# Side-chain swaps in a minibinder against a VbhA domain protein

The target is the antitoxin VbhA domain-containing protein from Corynebacterium.

Target sequence: MKLKVRRFTNAELRARQRDLRAKLTESLGVALPSDDVLKELAWSGGFTYEQRDIYDELRRVESLLGER

Starting minibinder: SDSERIRELARESAAILPEAIRRGLGPNEIAILAVVLMLTVIREHPHLPRESIREAFRRVIQREVRRAREAARRRARQ

Structure prediction before any mutation:
Amino acid sequence: MKLKVRRFTNAELRARQRDLRAKLTESLGVALPSDDVLKELAWSGGFTYEQRDIYDELRRVESLLGER
Amino acid sequence: SDSERIRELARESAAILPEAIRRGLGPNEIAILAVVLMLTVIREHPHLPRESIREAFRRVIQREVRRAREAARRRARQ
């Protein structure tokens, strides 16, 4: 089984995190709100489809960093 | 009842949202503002059921974001 892609360094994961946060900020058009607000936006359907895709990837990266 | 109080509290808290839409805040800003208002209500009323507050605000968020989207589309056509 060759589905593993977890060999990212912490530095690579933090770079990806910064990029995803920047992309989400650009899509929202305002400063990124707190993690609690982002979670509630995702839960309530407040994100567009694009924003939700960015947010889900961001959550995945942050989980790998242990920042969940 | 807690249910009536929660619905009234959500309505009172969210009363600023139509004005914010008229001032030109877009749907993303309205969604964020509505969530911030909800979290403020949760924080300020720890004796009330959190999930009931979230449910009351879910309807408000969906309605006001839809209205903000419609207003933004009208402005884009002008």
């Amino acid at each position: 089984m060759k589905l593993k892609v977890r060999r990212f360094t912490n530095a690579e994961l933090r770079a990806r995190q910064r990029d995803l946060r920047a992309k989400l900020t650009e899509s929202l058009g305002v400063a990124l709100p707190s993690d609690d607000v982002l979670k509630e936006l995702a839960w309530s359907g407040g994100f567009t489809y694009e924003q939700r895709d960015i947010y889900d990837e961001l959550r995945r990266v942050e989980s790998l960093l242990g920042e969940r | 009842s807690d249910s009536e109080r929660i619905r009234e509290l959500a309505r009172e808290s969210a009363a600023i949202l139509p004005e914010a839409i008229r001032r030109g805040l877009g749907p993303n800003e309205i969604a964020i503002l509505a969530v911030v208002l909800m979290l403020t209500v949760i924080r300020e009323h720890p004796h009330l059921p959190r999930e009931s507050i979230r449910e009351a605000f879910r309807r408000v968020i969906q309605r006001e974001v839809r209205r903000a989207r419609e207003a933004a589309r009208r402005r884009a056509r002008q």

All structures and binding effects here are computational predictions, not experimental measurements.

1. The starting design is the template for N28E. Binder N28, in helix 2, hydrogen-bonds to the backbone of target S27 and L28, rests against L28, and also bonds to target Q51. The binder with N28E is expected to bind less avidly than the template, which is kept. Glutamate preserves the L28 packing and the Q51 bond but loses both backbone bonds, probably because it lacks asparagine's ability to donate hydrogen bonds.

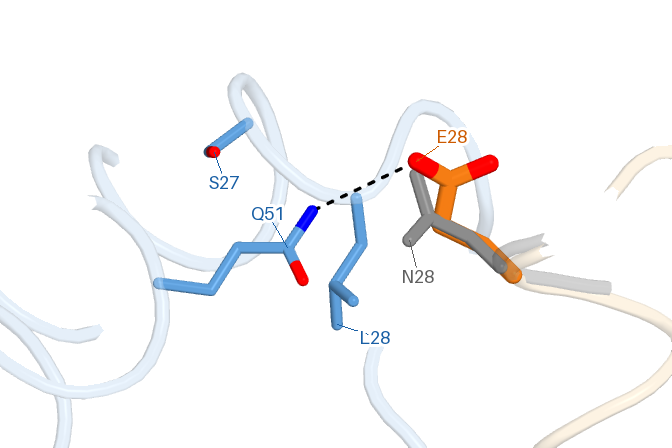
N28E beside target S27, L28 and Q51, with the old side chain gray, the new one orange and target residues blue. In every panel, a dashed line is a polar contact in that particular model; the discussion ignores those that don't recur across predictions.

2. V36A+R69E alters two marginal contacts: binder V36 in helix 2 grazes target V37, and binder R69 in helix 3 grazes target G46. In this mutant, the predicted hold on the target is much weaker, and both swaps are dropped. Neither new residue keeps a lasting contact. Such light contacts hardly explain so large a loss, and the effects of the two swaps cannot be separated.

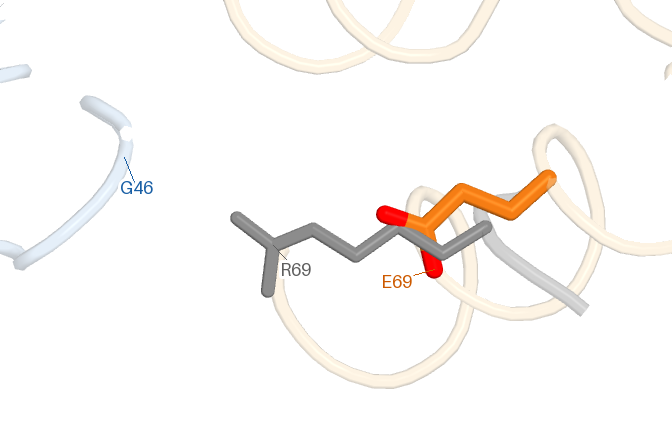
R69E with target G46.

3. N28W+I32V changes two positions in helix 2, where binder N28 bonds to target S27, L28 and Q51, and binder I32 leans on target P33. In terms of predicted binding, the pair makes the binder far inferior to the template. The mutant cannot be placed reliably on the target, so its contacts are unknown. Tryptophan may be too bulky for asparagine's polar site, though the shorter valine could also contribute.

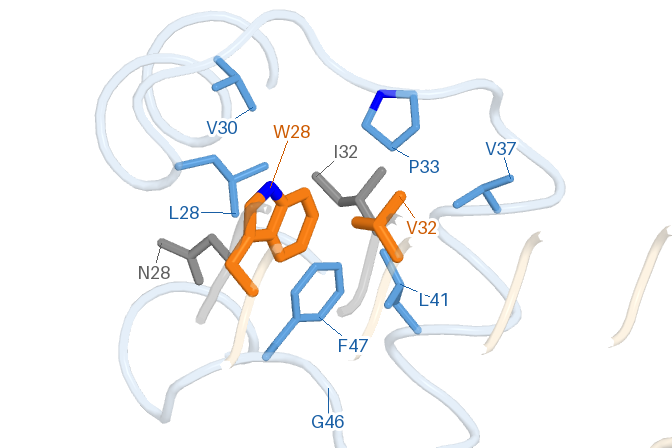
N28W+I32V with target L28, V30, P33, V37, L41, G46 and F47.

4. Binder A31 in helix 2 sits against target G46, while binder R58 in helix 3 only brushes target W43. The mutant under evaluation is A31G+R58L, and it is computed to be a much looser binder than the template. L58 packs against target W43 and S44, but G31 merely skims target L41, the binder shifts, and binder L39 loses target V37. Glycine may remove a useful methyl group and loosen the helix, although neither swap is tested alone.

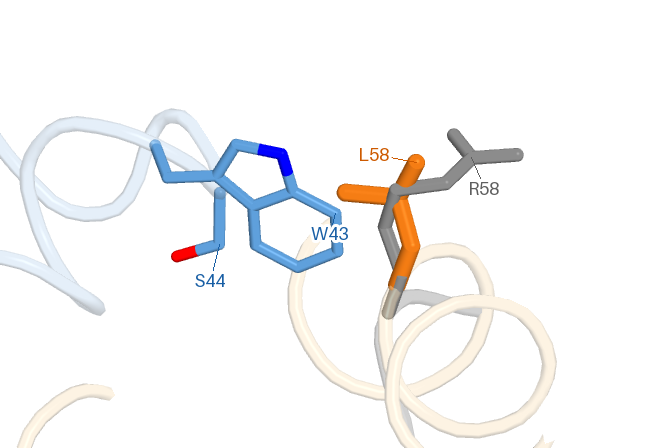
R58L with target W43 and S44.

5. R54Q replaces a helix 3 arginine that lies against target E40 and W43 and forms a salt bridge with E40. The swap is predicted to leave binding about unchanged, so the template stays. Q54 hydrogen-bonds to E40 and still touches W43, while binder R50 picks up a salt bridge to E40. That substitute pairing may offset the lost charge.

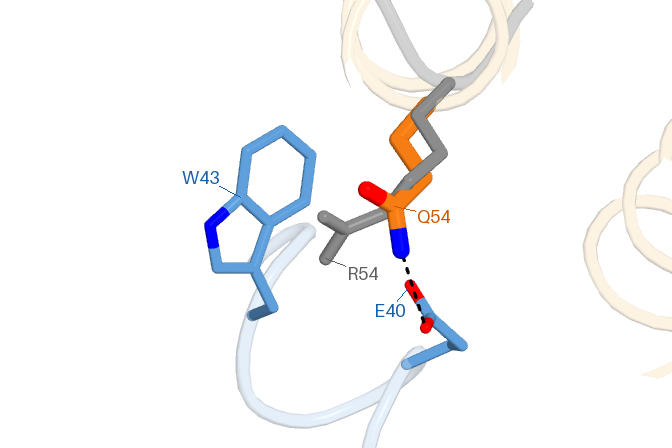
R54Q with target E40 and W43.

6. R54K+R58K exchanges two helix 3 arginines, the first engaging target E40 and W43 and the second just reaching W43. The binder with these swaps is predicted to bind more avidly than the template, and it becomes the new template. K54 keeps the E40 salt bridge and the W43 contact, and K58 settles against target W43 and S44. Lysine's slimmer tip may fit this surface more easily while preserving the charge, but the credit belongs to the pair.

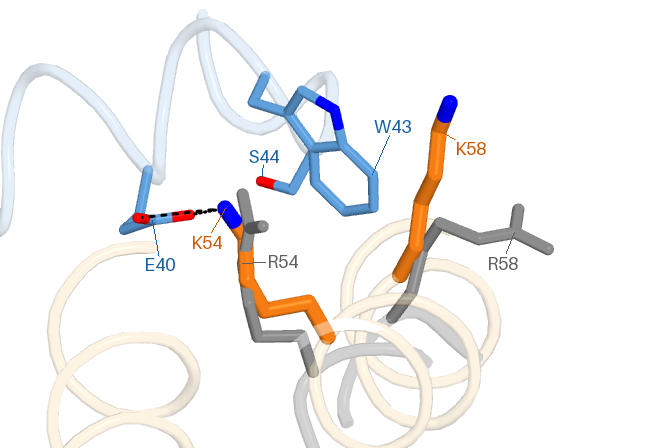
R54K+R58K with target E40, W43 and S44.

7. N28L removes the helix 2 asparagine, which in this template touches target L28 and hydrogen-bonds to its backbone and to target Q51. In the N28L mutant, the modelled hold on the target is far weaker, and no trustworthy bound arrangement emerges. Leucine is close to asparagine in size, but its side chain cannot hydrogen-bond, which suggests that this site needs polar chemistry as well as fit.

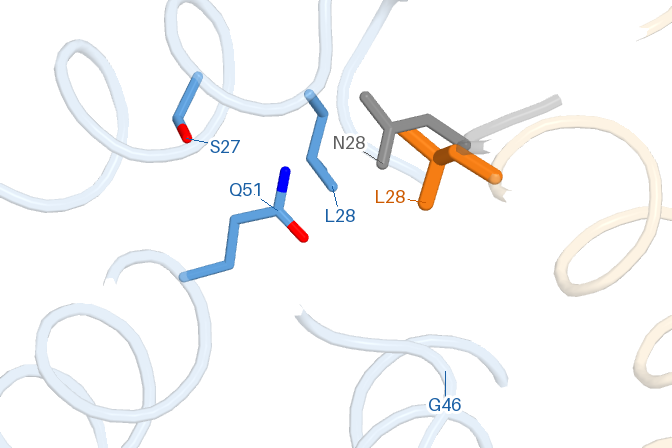
Binder swap N28L with target S27, L28, G46 and Q51.

8. K54W replaces the helix 3 lysine that pairs with target E40 and lies against target W43. For computed binding, the swap makes the binder greatly inferior to the template, and its position on the target is uncertain. Lost charge is unlikely to be the whole reason, since neutral glutamine is tolerated in mutant 5. More plausibly, the rigid ring fits poorly where arginine, glutamine and lysine each offer E40 a flexible polar partner.

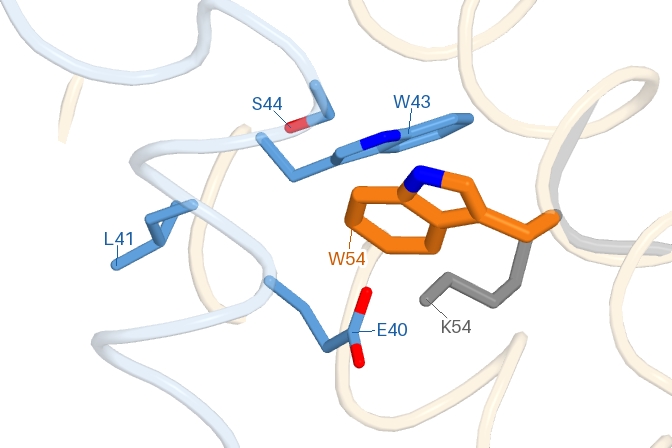
K54W, laid onto the template's pose, with target E40, L41, W43 and S44.

9. Binder R69 in helix 3 lightly contacts the target loop at G46, F47 and T48. Here the swap is R69Q, and the result is predicted to be a looser binder than the template. Q69 makes no persistent contact with the target. Arginine's reach or positive charge may help at this edge, a reading consistent with mutant 2.

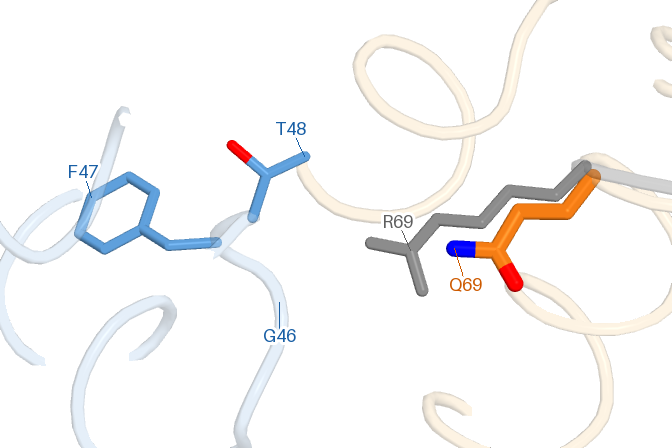
R69Q with target G46, F47 and T48.

10. E29R reverses the charge of a helix 2 residue that rests on target V30. Against the template, the swap is predicted to give a better binder, and it is carried forward. R29 still rests on V30, and neighboring binder N28 regains the backbone bond to target S27 seen in the starting design. No new salt bridge appears, so the benefit may come from better seating of N28.

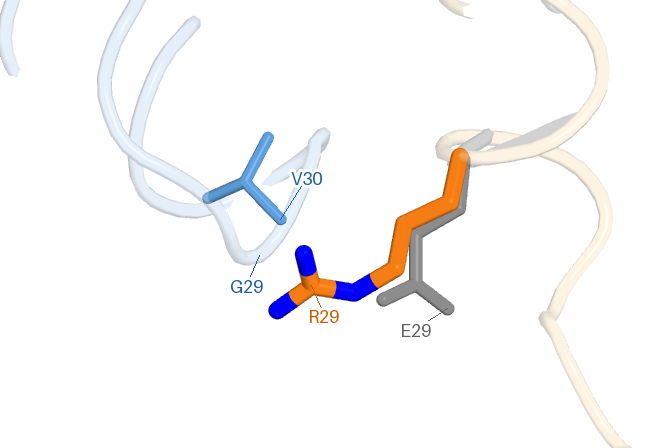
E29R with target G29 and V30.

11. L39D changes a helix 2 leucine that packs against target V37. The binder with L39D is expected to bind far less avidly than the template. It finds no dependable placement on the target. Aspartate would put a charge against a nonpolar valine, probably sacrificing hydrophobic contact, and nearby target E40 could repel it.

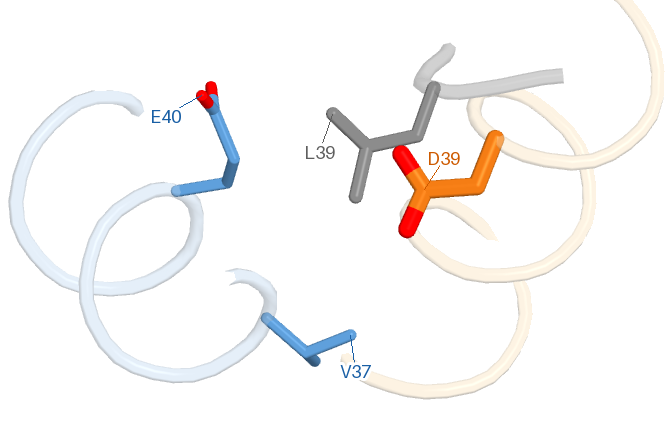
L39D with target V37 and E40.

12. I32M substitutes a longer, unbranched side chain for the helix 2 isoleucine that sits on target P33. In this mutant, the computed hold on the target is much weaker. M32 reaches target L28 and V30 as well as P33, but binder N28 loses its bond to target S27. Methionine may crowd the loop and disturb that bond, so touching more residues need not mean a better fit.

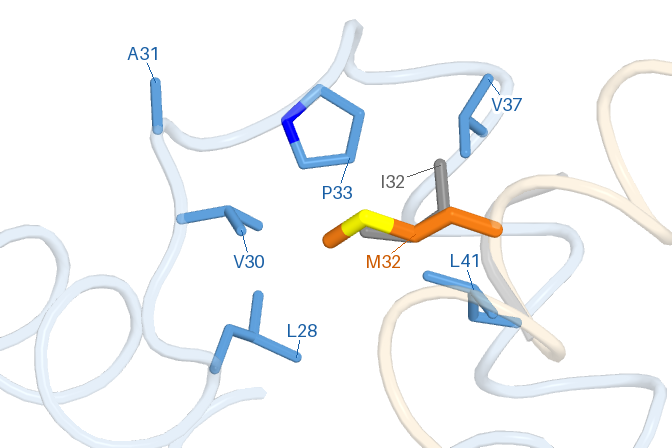
I32M with target L28, V30, A31, P33, V37 and L41.

13. N28Y+K58W introduces two aromatic rings. Binder N28 in helix 2 bonds to target S27, L28 and Q51, and binder K58 in helix 3 lies along target W43 and S44. In terms of predicted binding, the pair leaves the binder far inferior to the template. No reliable complex is available to show contacts. Losing the asparagine is a plausible cause, given the other swaps there, but K58W may share the blame.

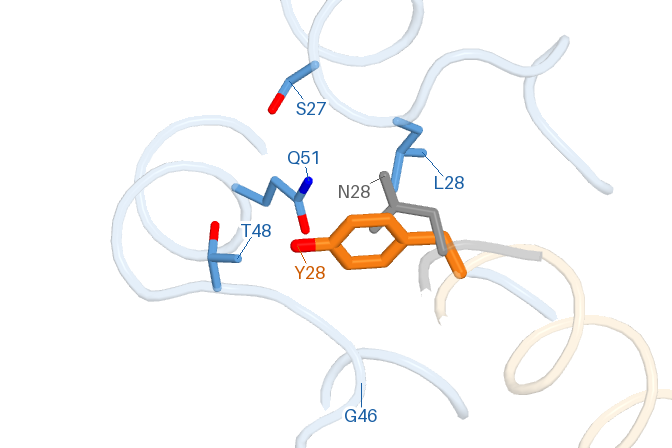
N28Y with target S27, L28, G46, T48 and Q51.

14. Binder E55 in helix 3 makes only glancing contact with target W43. The swap being evaluated is E55D, and the mutant is modelled as about as tight a binder as the template, so E55 stays. D55 also just brushes W43, and binder L39 gains a contact with target E40 without evident benefit. The length of this acidic side chain seems to matter little.

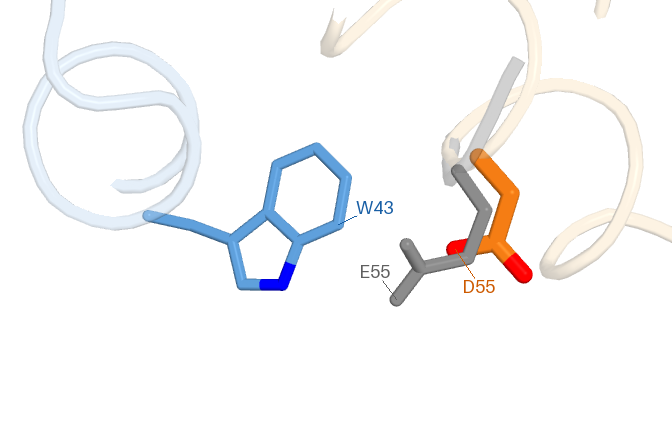
E55D with target W43.

15. R59P puts proline into helix 3, replacing an arginine with no lasting target contact. Against the template, the swap is predicted to yield a better binder, and this mutant becomes the template. P59 also stays clear of the target, while binder L39 gains packing against target E40. Proline usually strains a helix and might subtly reshape this one. The contacts do not explain the gain, however, since mutant 14 acquires the same L39 contact.

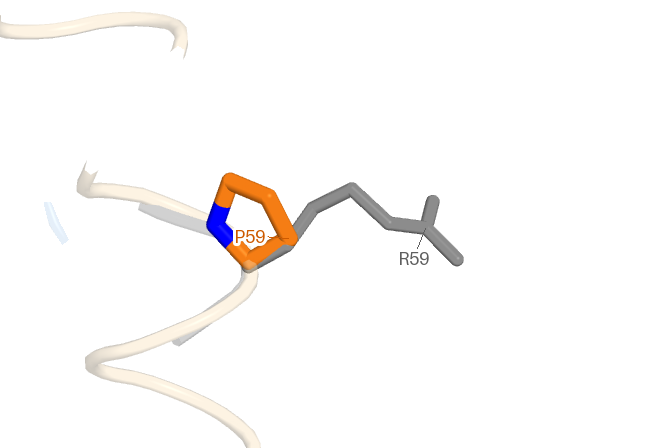
R59P, with no target residue close enough to draw.

16. H45N changes a binder loop residue that has no regular contact with the target. The binder with H45N is expected to bind about as avidly as the template, and the swap is not kept. N45 does not engage the target either, which probably explains the indifference.

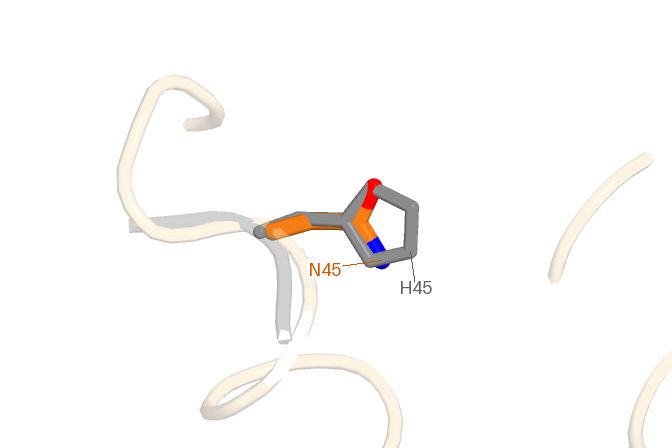
H45N, with no target residue near enough to show.

17. I61M replaces a helix 3 isoleucine that packs against target S44. In the I61M mutant, the predicted hold on the target is weaker, so I61 stays. M61 scarcely meets S44, suggesting that branched isoleucine presents a firmer surface there than flexible methionine does.

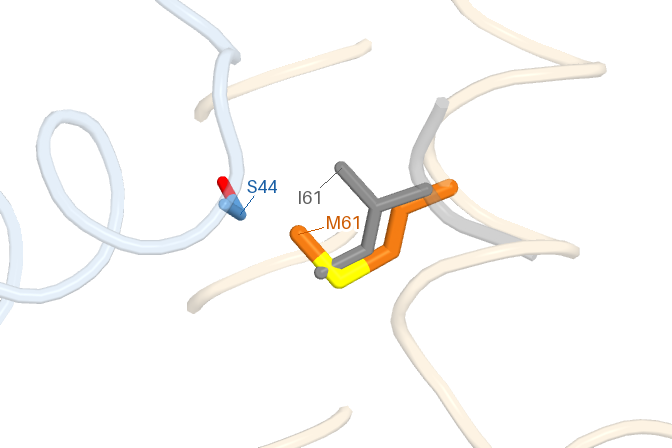
I61M with target S44.

The best design overall is mutant 15, which carries E29R+R54K+R58K+R59P. It is predicted to bind far better than the starting design, and its interface is modelled with confidence.

Final sequence: SDSERIRELARESAAILPEAIRRGLGPNRIAILAVVLMLTVIREHPHLPRESIKEAFKPVIQREVRRAREAARRRARQ

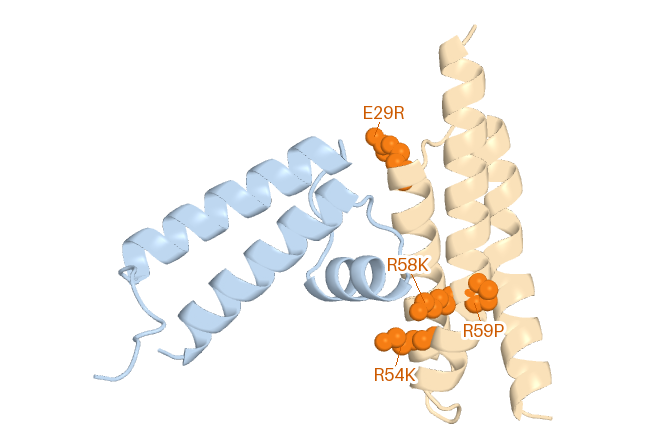
The whole final complex, with the target pale blue, the binder pale orange and side chains that differ from the start as orange spheres.

Against this target, the predictions favor an interface carried by binder helices 2 and 3. On helix 2, the clearest preference is asparagine at 28, whose small amide bonds to target Q51 and the backbone of target S27 and L28. Beside it, arginine is preferred to glutamate at 29, over target V30. A nonpolar stripe follows: binder A31 meets target G46, I32 meets target P33, and binder V35, M38 and L39 together cover target V37, E40 and L41, though positions 35 and 38 are never varied.

On helix 3, the predictions favor lysines at 54 and 58 as a pair, with a salt bridge to target E40 and packing along target W43 and S44. Binder E55 also touches W43, I61 rests on S44, and Q62 bonds to the S44 backbone. Arginine is preferred at 69 despite its light contact, and proline at 59 helps for unclear reasons.

The swaps to avoid, by these predictions, are those that remove the amide at 28, put an acid at 39, place a bulky ring at 54, take arginine from 69, or exchange isoleucine for methionine at 32 or 61.